Engineer: The target is a bacterial PDZ domain-containing protein: MAIAVDKLSAKPEFTKIVAQSNEGKSMGSVKVYVGTIPDYSYSGSGMKISGVKEGGPAEKGGLKAEDIIIKFGENEVKDIYGYMYAMSGYKPGDEVVVIVLRNNEEVPLNITLGSR

The starting nanobody, numbered sequentially, is: QVQLQESGGGLVQAGGSLRLSCTTSGLTFDLASLSWFRQAPGEEREFVGAIGSIDDYTDYADSVKGRFTISRDNAKNTFYLQMNSLKTEDTAVYYCAANTRPTNPRNGPADYWGQGTQVTVSS

The predicted pose of the binder on its target:
Amino acid sequence: MAIAVDKLSAKPEFTKIVAQSNEGKSMGSVKVYVGTIPDYSYSGSGMKISGVKEGGPAEKGGLKAEDIIIKFGENEVKDIYGYMYAMSGYKPGDEVVVIVLRNNEEVPLNITLGSR
Amino acid sequence: QVQLQESGGGLVQAGGSLRLSCTTSGLTFDLASLSWFRQAPGEEREFVGAIGSIDDYTDYADSVKGRFTISRDNAKNTFYLQMNSLKTEDTAVYYCAANTRPTNPRNGPADYWGQGTQVTVSS
């Protein structure tokens, strides 16, 4: 169907939406600091951490090595990009509930965000 | 088209300081991790240090810890390597390298490399 193909290939709205959806999302400036150290070898859902910065918000809030972050405030975290996107919605000093998987259980943690 | 360009290399006396810059274009700067590597003549390229995209976590080779500091300036899309207390052993071509994915900057091959800048430390 030539008309349908032409409309699909010529649709700026589709191109604009796709560019915005995942990697092309405007994350804005991330202004907050959590103090998480990513486990770059992890490939599952969520963002696994290999540790926390000593004295930082993550440590004070109870995040631990091997935790897998699955939710940050209102945002589901499916990968490291989702984690960065979620952080961009906050300001220093905000409190956020972060949900991690720890020993296959969901653990809610209250984190007071620092400044980047 | 991603481009990385180092600048700031040169000749410096031992004990001196030098700041290298890595100016980037074509990157989603906040998502990128950036590493510095160096290569002396006849040696393999060696990791110097890196700054990640998550919480600006920095990591350094043991040989440079306490003397070198990596930072970023988001407004200028530029990363810096501040080198203090330079030693003749720091003589090398310094490269910046970037990944557009959040990968481990210490071990991974980088997606993009600069052309390098020479640092020569005289005794």

Analyst: All structures and binding effects here are computed predictions, not laboratory measurements.

Engineer: Does Ile54Tyr with Asp55Leu, in the nanobody's CDR2, favour or disfavour binding?

Analyst: It strongly disfavours predicted binding, leaving no reliable placement. In the starting template, Ile54 nestles against the target's Pro38, Ile80, Tyr83 and Met84, while Asp55 hydrogen-bonds to Thr36 and the backbone from Val34 to Thr36. Leucine's side chain cannot hydrogen-bond, and tyrosine may be too bulky.

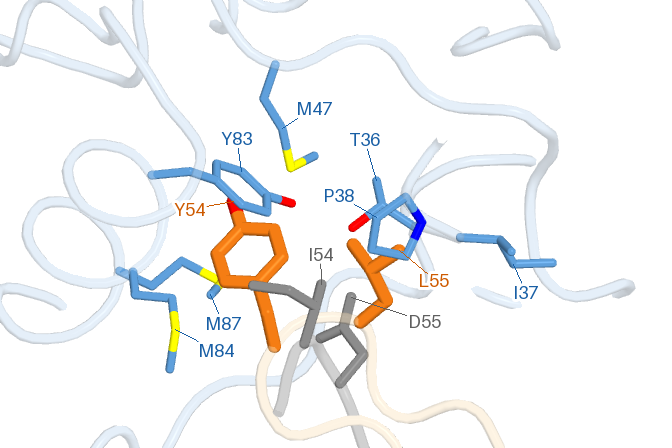
Ile54Tyr and Asp55Leu, overlaid on the earlier pose near target Thr36, Pro38 and Tyr83, with old side chains gray, new ones orange and target residues blue. In every panel, a dashed line is a polar contact in that particular model; the description keeps to bonds found in a majority of the models.

Engineer: Does Leu31Gly with Pro102Arg compromise binding relative to the template?

Analyst: Yes, severely, in the prediction. CDR1's Leu31 touches target Met27, Tyr81 and Met84, and CDR3's Pro102 meets Ile80 and Tyr81. The new arrangement is uncertain, but deleting one side chain and charging another plausibly suits this hydrophobic surface poorly.

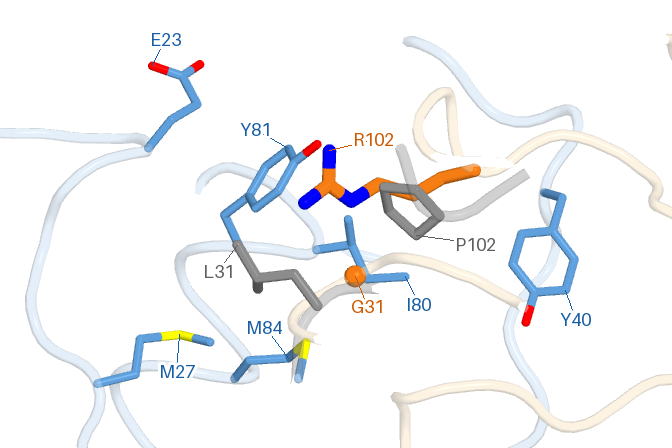
Leu31Gly and Pro102Arg, overlaid on the earlier pose near target Met27, Ile80 and Tyr81.

Engineer: Do Ser53Tyr, Thr103Ile and Pro105Met together weaken binding?

Analyst: Yes, predicted binding falls, with no dependable fit. Ser53 touches target Met84 and makes a backbone hydrogen bond to Arg116. In CDR3, Thr103 grazes target Tyr40 and Pro105 rests on it. Crowding or a loosened loop could be responsible.

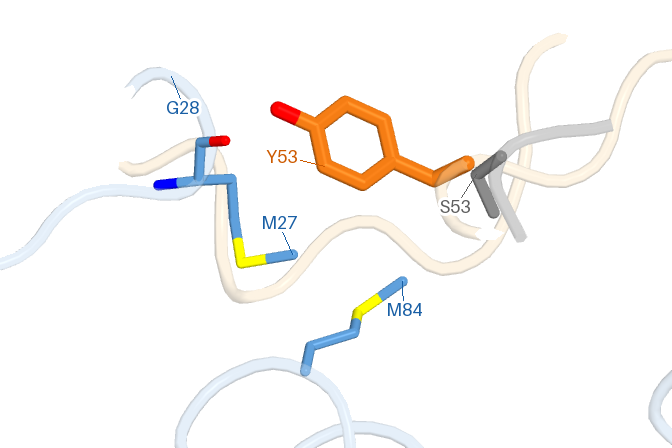
Ser53Tyr with target Met27, Gly28 and Met84.

Engineer: Is Leu31Ile with Ser53Asp favourable?

Analyst: It is predicted to be unfavourable, and its position is unresolved. Isoleucine may fit differently against target Met27, Tyr81 and Met84, while aspartate brings charge beside that nonpolar Met84.

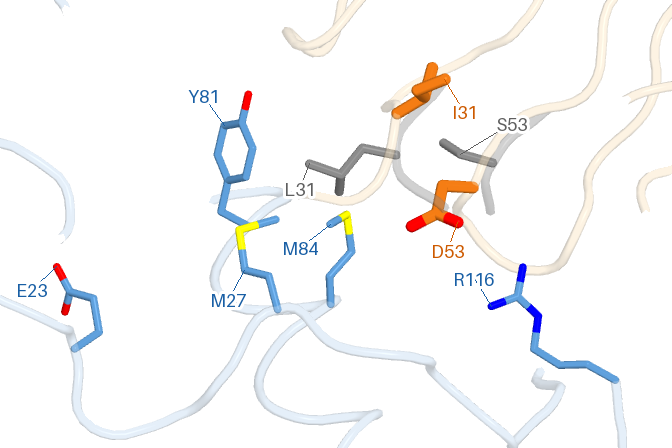
Leu31Ile and Ser53Asp with target Met27, Tyr81, Met84 and Arg116.

Engineer: Does Leu31Thr with Tyr57Asn compromise binding?

Analyst: No, it is a large predicted improvement and becomes the template. The nanobody shifts, and Thr31 keeps only target Met84 of leucine's partners. In CDR2, Asn57 retains tyrosine's contact with target Ile37 and adds a hydrogen bond to the Thr36 backbone. A short amide seems suited to this strand, though either mutation could contribute.

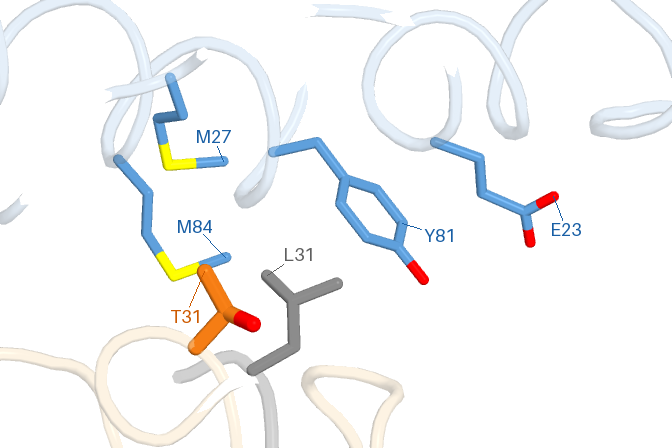
Leu31Thr with target Met27, Tyr81 and Met84.

Engineer: Does Ser53Gln with Thr103Arg weaken binding?

Analyst: Yes, modelled binding weakens. Gln53 loses serine's backbone bond to target Arg116 and only brushes Tyr40, Met84 and Arg116. Arg103, like threonine, merely skims target Tyr40, so the longer side chains apparently offer no compensation.

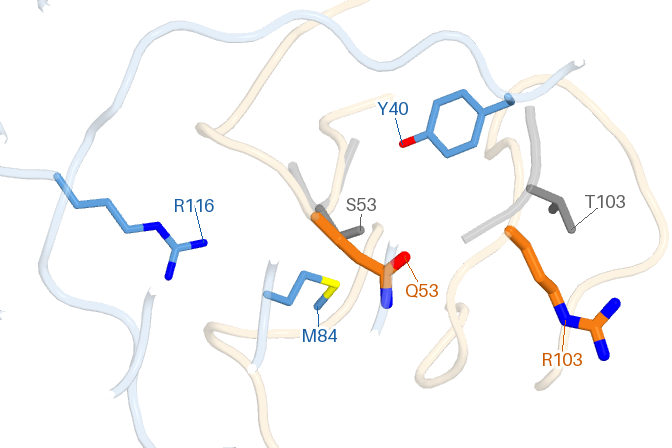
Ser53Gln and Thr103Arg with target Tyr40, Met84 and Arg116.

Engineer: What about Ser53Gln, Asn57Tyr and Thr103Arg together?

Analyst: They strongly disfavour predicted binding. The nanobody moves, Gln53 meets target Met84 without the Arg116 bond, and Arg103 still skims Tyr40. Tyr57 touches target Ile37 but loses the bond to Thr36. Only Asn57Tyr separates this from the previous variant, so the steeper decline supports asparagine there.

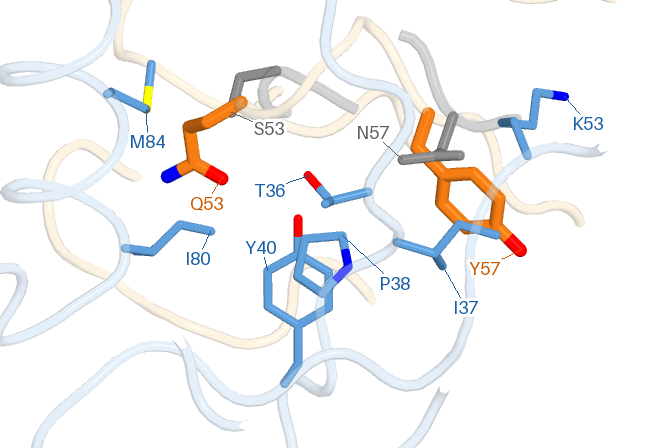
Asn57Tyr and Ser53Gln with target Thr36, Ile37 and Met84.

Engineer: Do Asp30Gly, Ile54Leu and Asn57Asp compromise binding?

Analyst: Yes, heavily, and no trustworthy complex is predicted. CDR1's Asp30 touches target Ser29 and bonds to the Val30 backbone, which glycine has no side chain to reach. Leucine reshapes the contact around target Ile80, and Asp57 lacks asparagine's side-chain hydrogen-bond donor. Their effects cannot be separated.

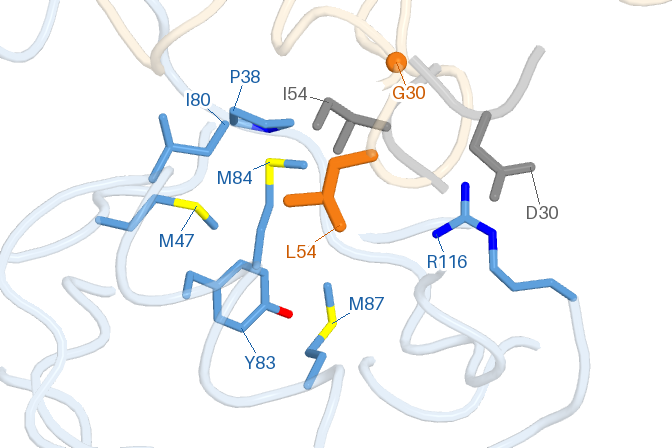
Ile54Leu and Asp30Gly with target Pro38, Ile80, Tyr83 and Met84.

Engineer: Do Asp30Arg, Asp56Glu and Thr100Lys weaken binding?

Analyst: Yes, predicted binding drops sharply, with the docking uncertain. Arg30 reverses the charge beside target Val30, and Glu56 lengthens the acid that forms a salt bridge with target Arg116; either might disturb the fit. CDR3's Thr100 has no steady contact to lose.

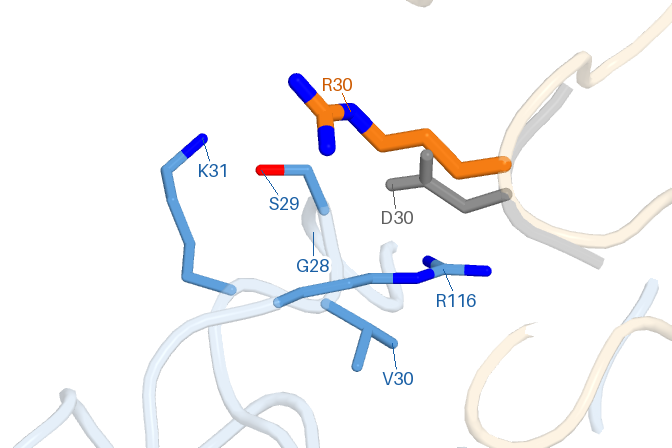
Asp30Arg, overlaid on the earlier pose near target Ser29, Val30 and Lys31.

Engineer: Do Asp56Glu, Thr103Val and Asn104Asp favour binding?

Analyst: They are expected to disfavour it greatly. The nanobody shifts, and Glu56 touches target Arg116 without the salt bridge. Val103 still grazes target Tyr40, and Asp104 lies against it as asparagine does. The lost bridge suggests that reach matters as well as charge, although Asp56Glu is not isolated.

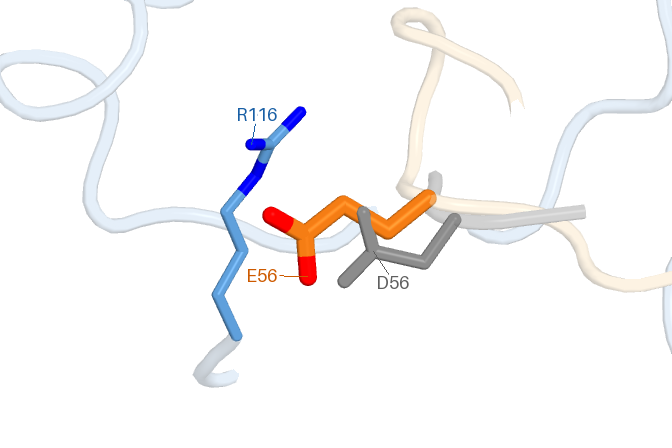
Asp56Glu with target Arg116.

Engineer: Does Asn57Tyr with Thr103Arg compromise binding?

Analyst: Yes, the predicted loss is large, and no clear binding mode emerges. Thr103 has little contact with target Tyr40 to surrender, so giving up Asn57's bond to the target's Thr36 backbone is the likelier cause.

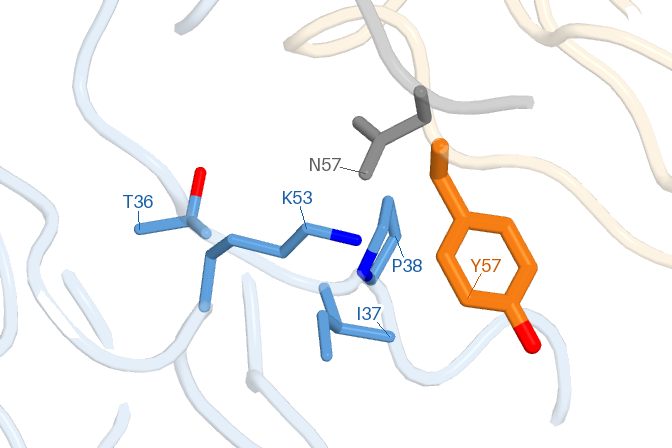
Asn57Tyr with target Thr36, Ile37, Pro38 and Lys53.

Engineer: Do Asp30Gly, Ala32Met and Gly52Tyr weaken binding?

Analyst: No, they strengthen predicted binding, giving a new template. Ala32 and Gly52 have no steady partners, whereas CDR1's Met32 reaches target Ile80, Tyr81 and Met84, and CDR2's Tyr52 meets Tyr40. Gly30 gives up aspartate's contacts and just brushes target Tyr81.

The nanobody also repositions: its Phe29 gains target Asn22, Lys25 and Ser29, while its Thr31 leaves Met84 and its Asn104 leaves Tyr40. The new packing plausibly outweighs the losses, but the credit is shared.

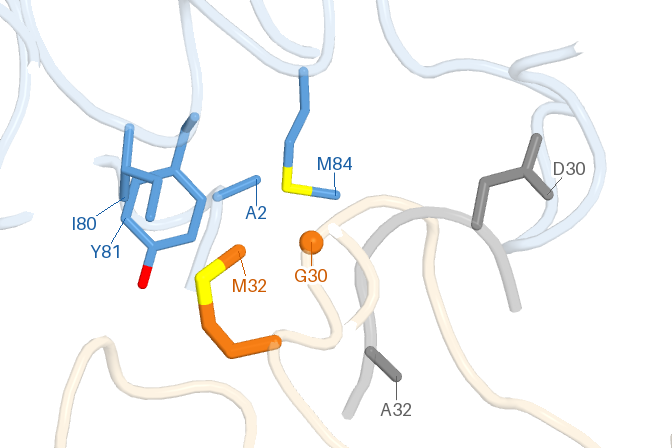
Asp30Gly and Ala32Met, with the old binder overlaid on the new pose, near target Ile80, Tyr81 and Met84.

Engineer: Does Thr28Lys with Pro109Leu favour or disfavour binding?

Analyst: It favours predicted binding, and both mutations join the template. CDR1's residue 28 only grazes target Met27 either way, and CDR3's residue 109 makes no lasting contact. The contacts do not explain this gain.

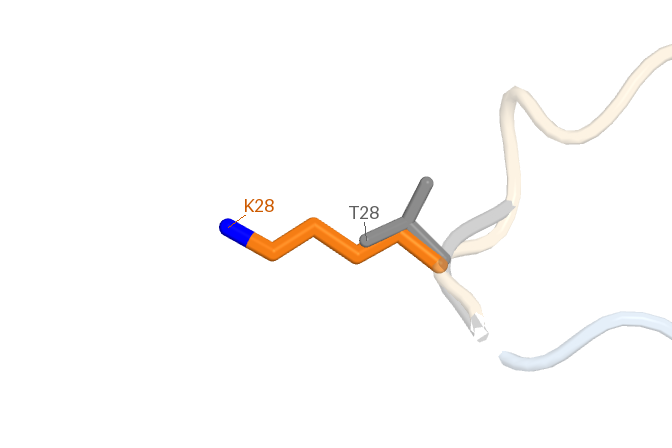
Thr28Lys, with no target residue close enough to be drawn.

Engineer: Does Asp55Glu with Asn57Tyr compromise binding?

Analyst: Yes, predicted binding suffers greatly, and the placement is unreliable. Asp55 bonds along the target backbone from Val34 to Thr36, and Asn57 also bonds to Thr36. Longer glutamate and bulky tyrosine probably cannot reproduce that close network.

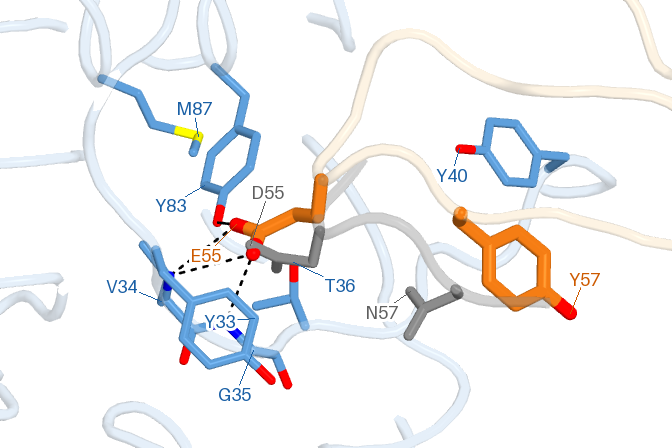
Asp55Glu and Asn57Tyr with target Tyr33, Val34, Gly35 and Thr36.

Engineer: Do Lys28Asn, Ser53Arg and Arg101Tyr weaken binding?

Analyst: Yes, by a wide predicted margin, with no settled orientation. Lys28 and CDR3's Arg101 only brush target Met27 and Tyr81, respectively. Ser53's backbone bonds to target Arg116, so arginine there could introduce both crowding and repulsion.

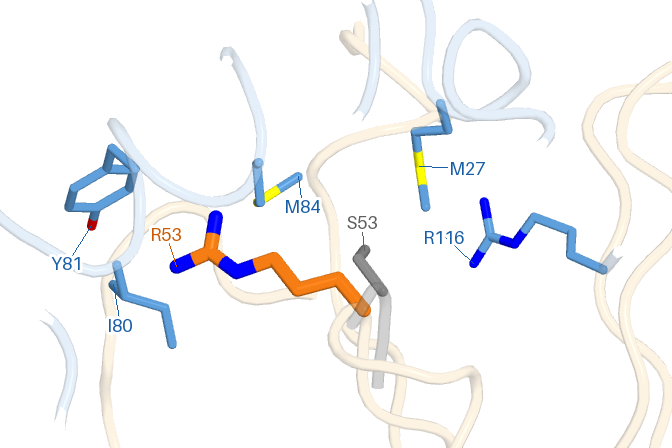
Ser53Arg, overlaid on the earlier pose near target Met84 and Arg116.

Engineer: Is Gly30Lys with Ser53Leu favourable?

Analyst: It is strongly unfavourable in the prediction, and the complex is poorly defined. Gly30 lightly touches target Tyr81 and Met84, where lysine may not fit. Leu53 might displace the backbone that bonds to target Arg116.

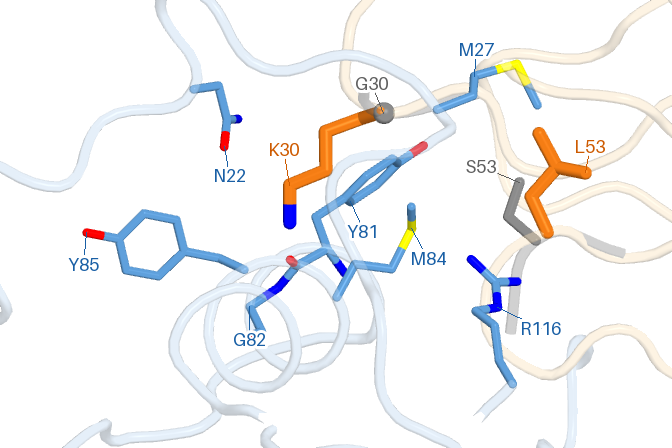
Gly30Lys and Ser53Leu, overlaid on the earlier pose near target Tyr81, Met84 and Arg116.

Engineer: Which design is best overall?

Analyst: The template carrying Thr28Lys, Asp30Gly, Leu31Thr, Ala32Met, Gly52Tyr, Tyr57Asn and Pro109Leu. It has a confidently modelled interface and far better predicted binding than the start: QVQLQESGGGLVQAGGSLRLSCTTSGLKFGTMSLSWFRQAPGEEREFVGAIYSIDDNTDYADSVKGRFTISRDNAKNTFYLQMNSLKTEDTAVYYCAANTRPTNPRNGLADYWGQGTQVTVSS

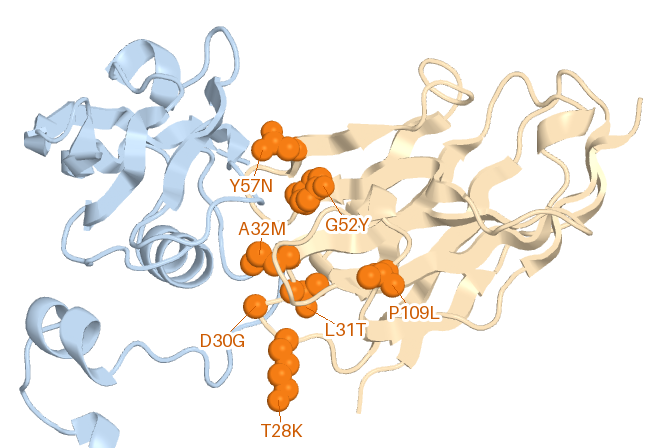
The final complex, with the target pale blue, the binder pale orange and side chains that differ from the start as orange spheres.

Engineer: What does this target want from a binder?

Analyst: The predictions favour hydrophobic cover for the target's helical surface around Ile80, Tyr81 and Met84, supplied by the nanobody's Met32, Ile54 and Pro102. Its aromatic Phe29 extends that cover to target Tyr85, Ser88 and the loop from Asn22 to Val30, while its Tyr52 meets target Tyr40.

They also favour short polar side chains in CDR2: Asp55 for the target backbone from Val34 to Thr36, Asn57 for Thr36, and Asp56 for the salt bridge to Arg116, which Ser53's backbone also engages.

They argue against enlarging Ser53, replacing Ile54, lengthening either aspartate, restoring tyrosine at 57 or putting a long positive side chain at 30. Most of those mutations appear only in combinations, so the case against each alone is tentative.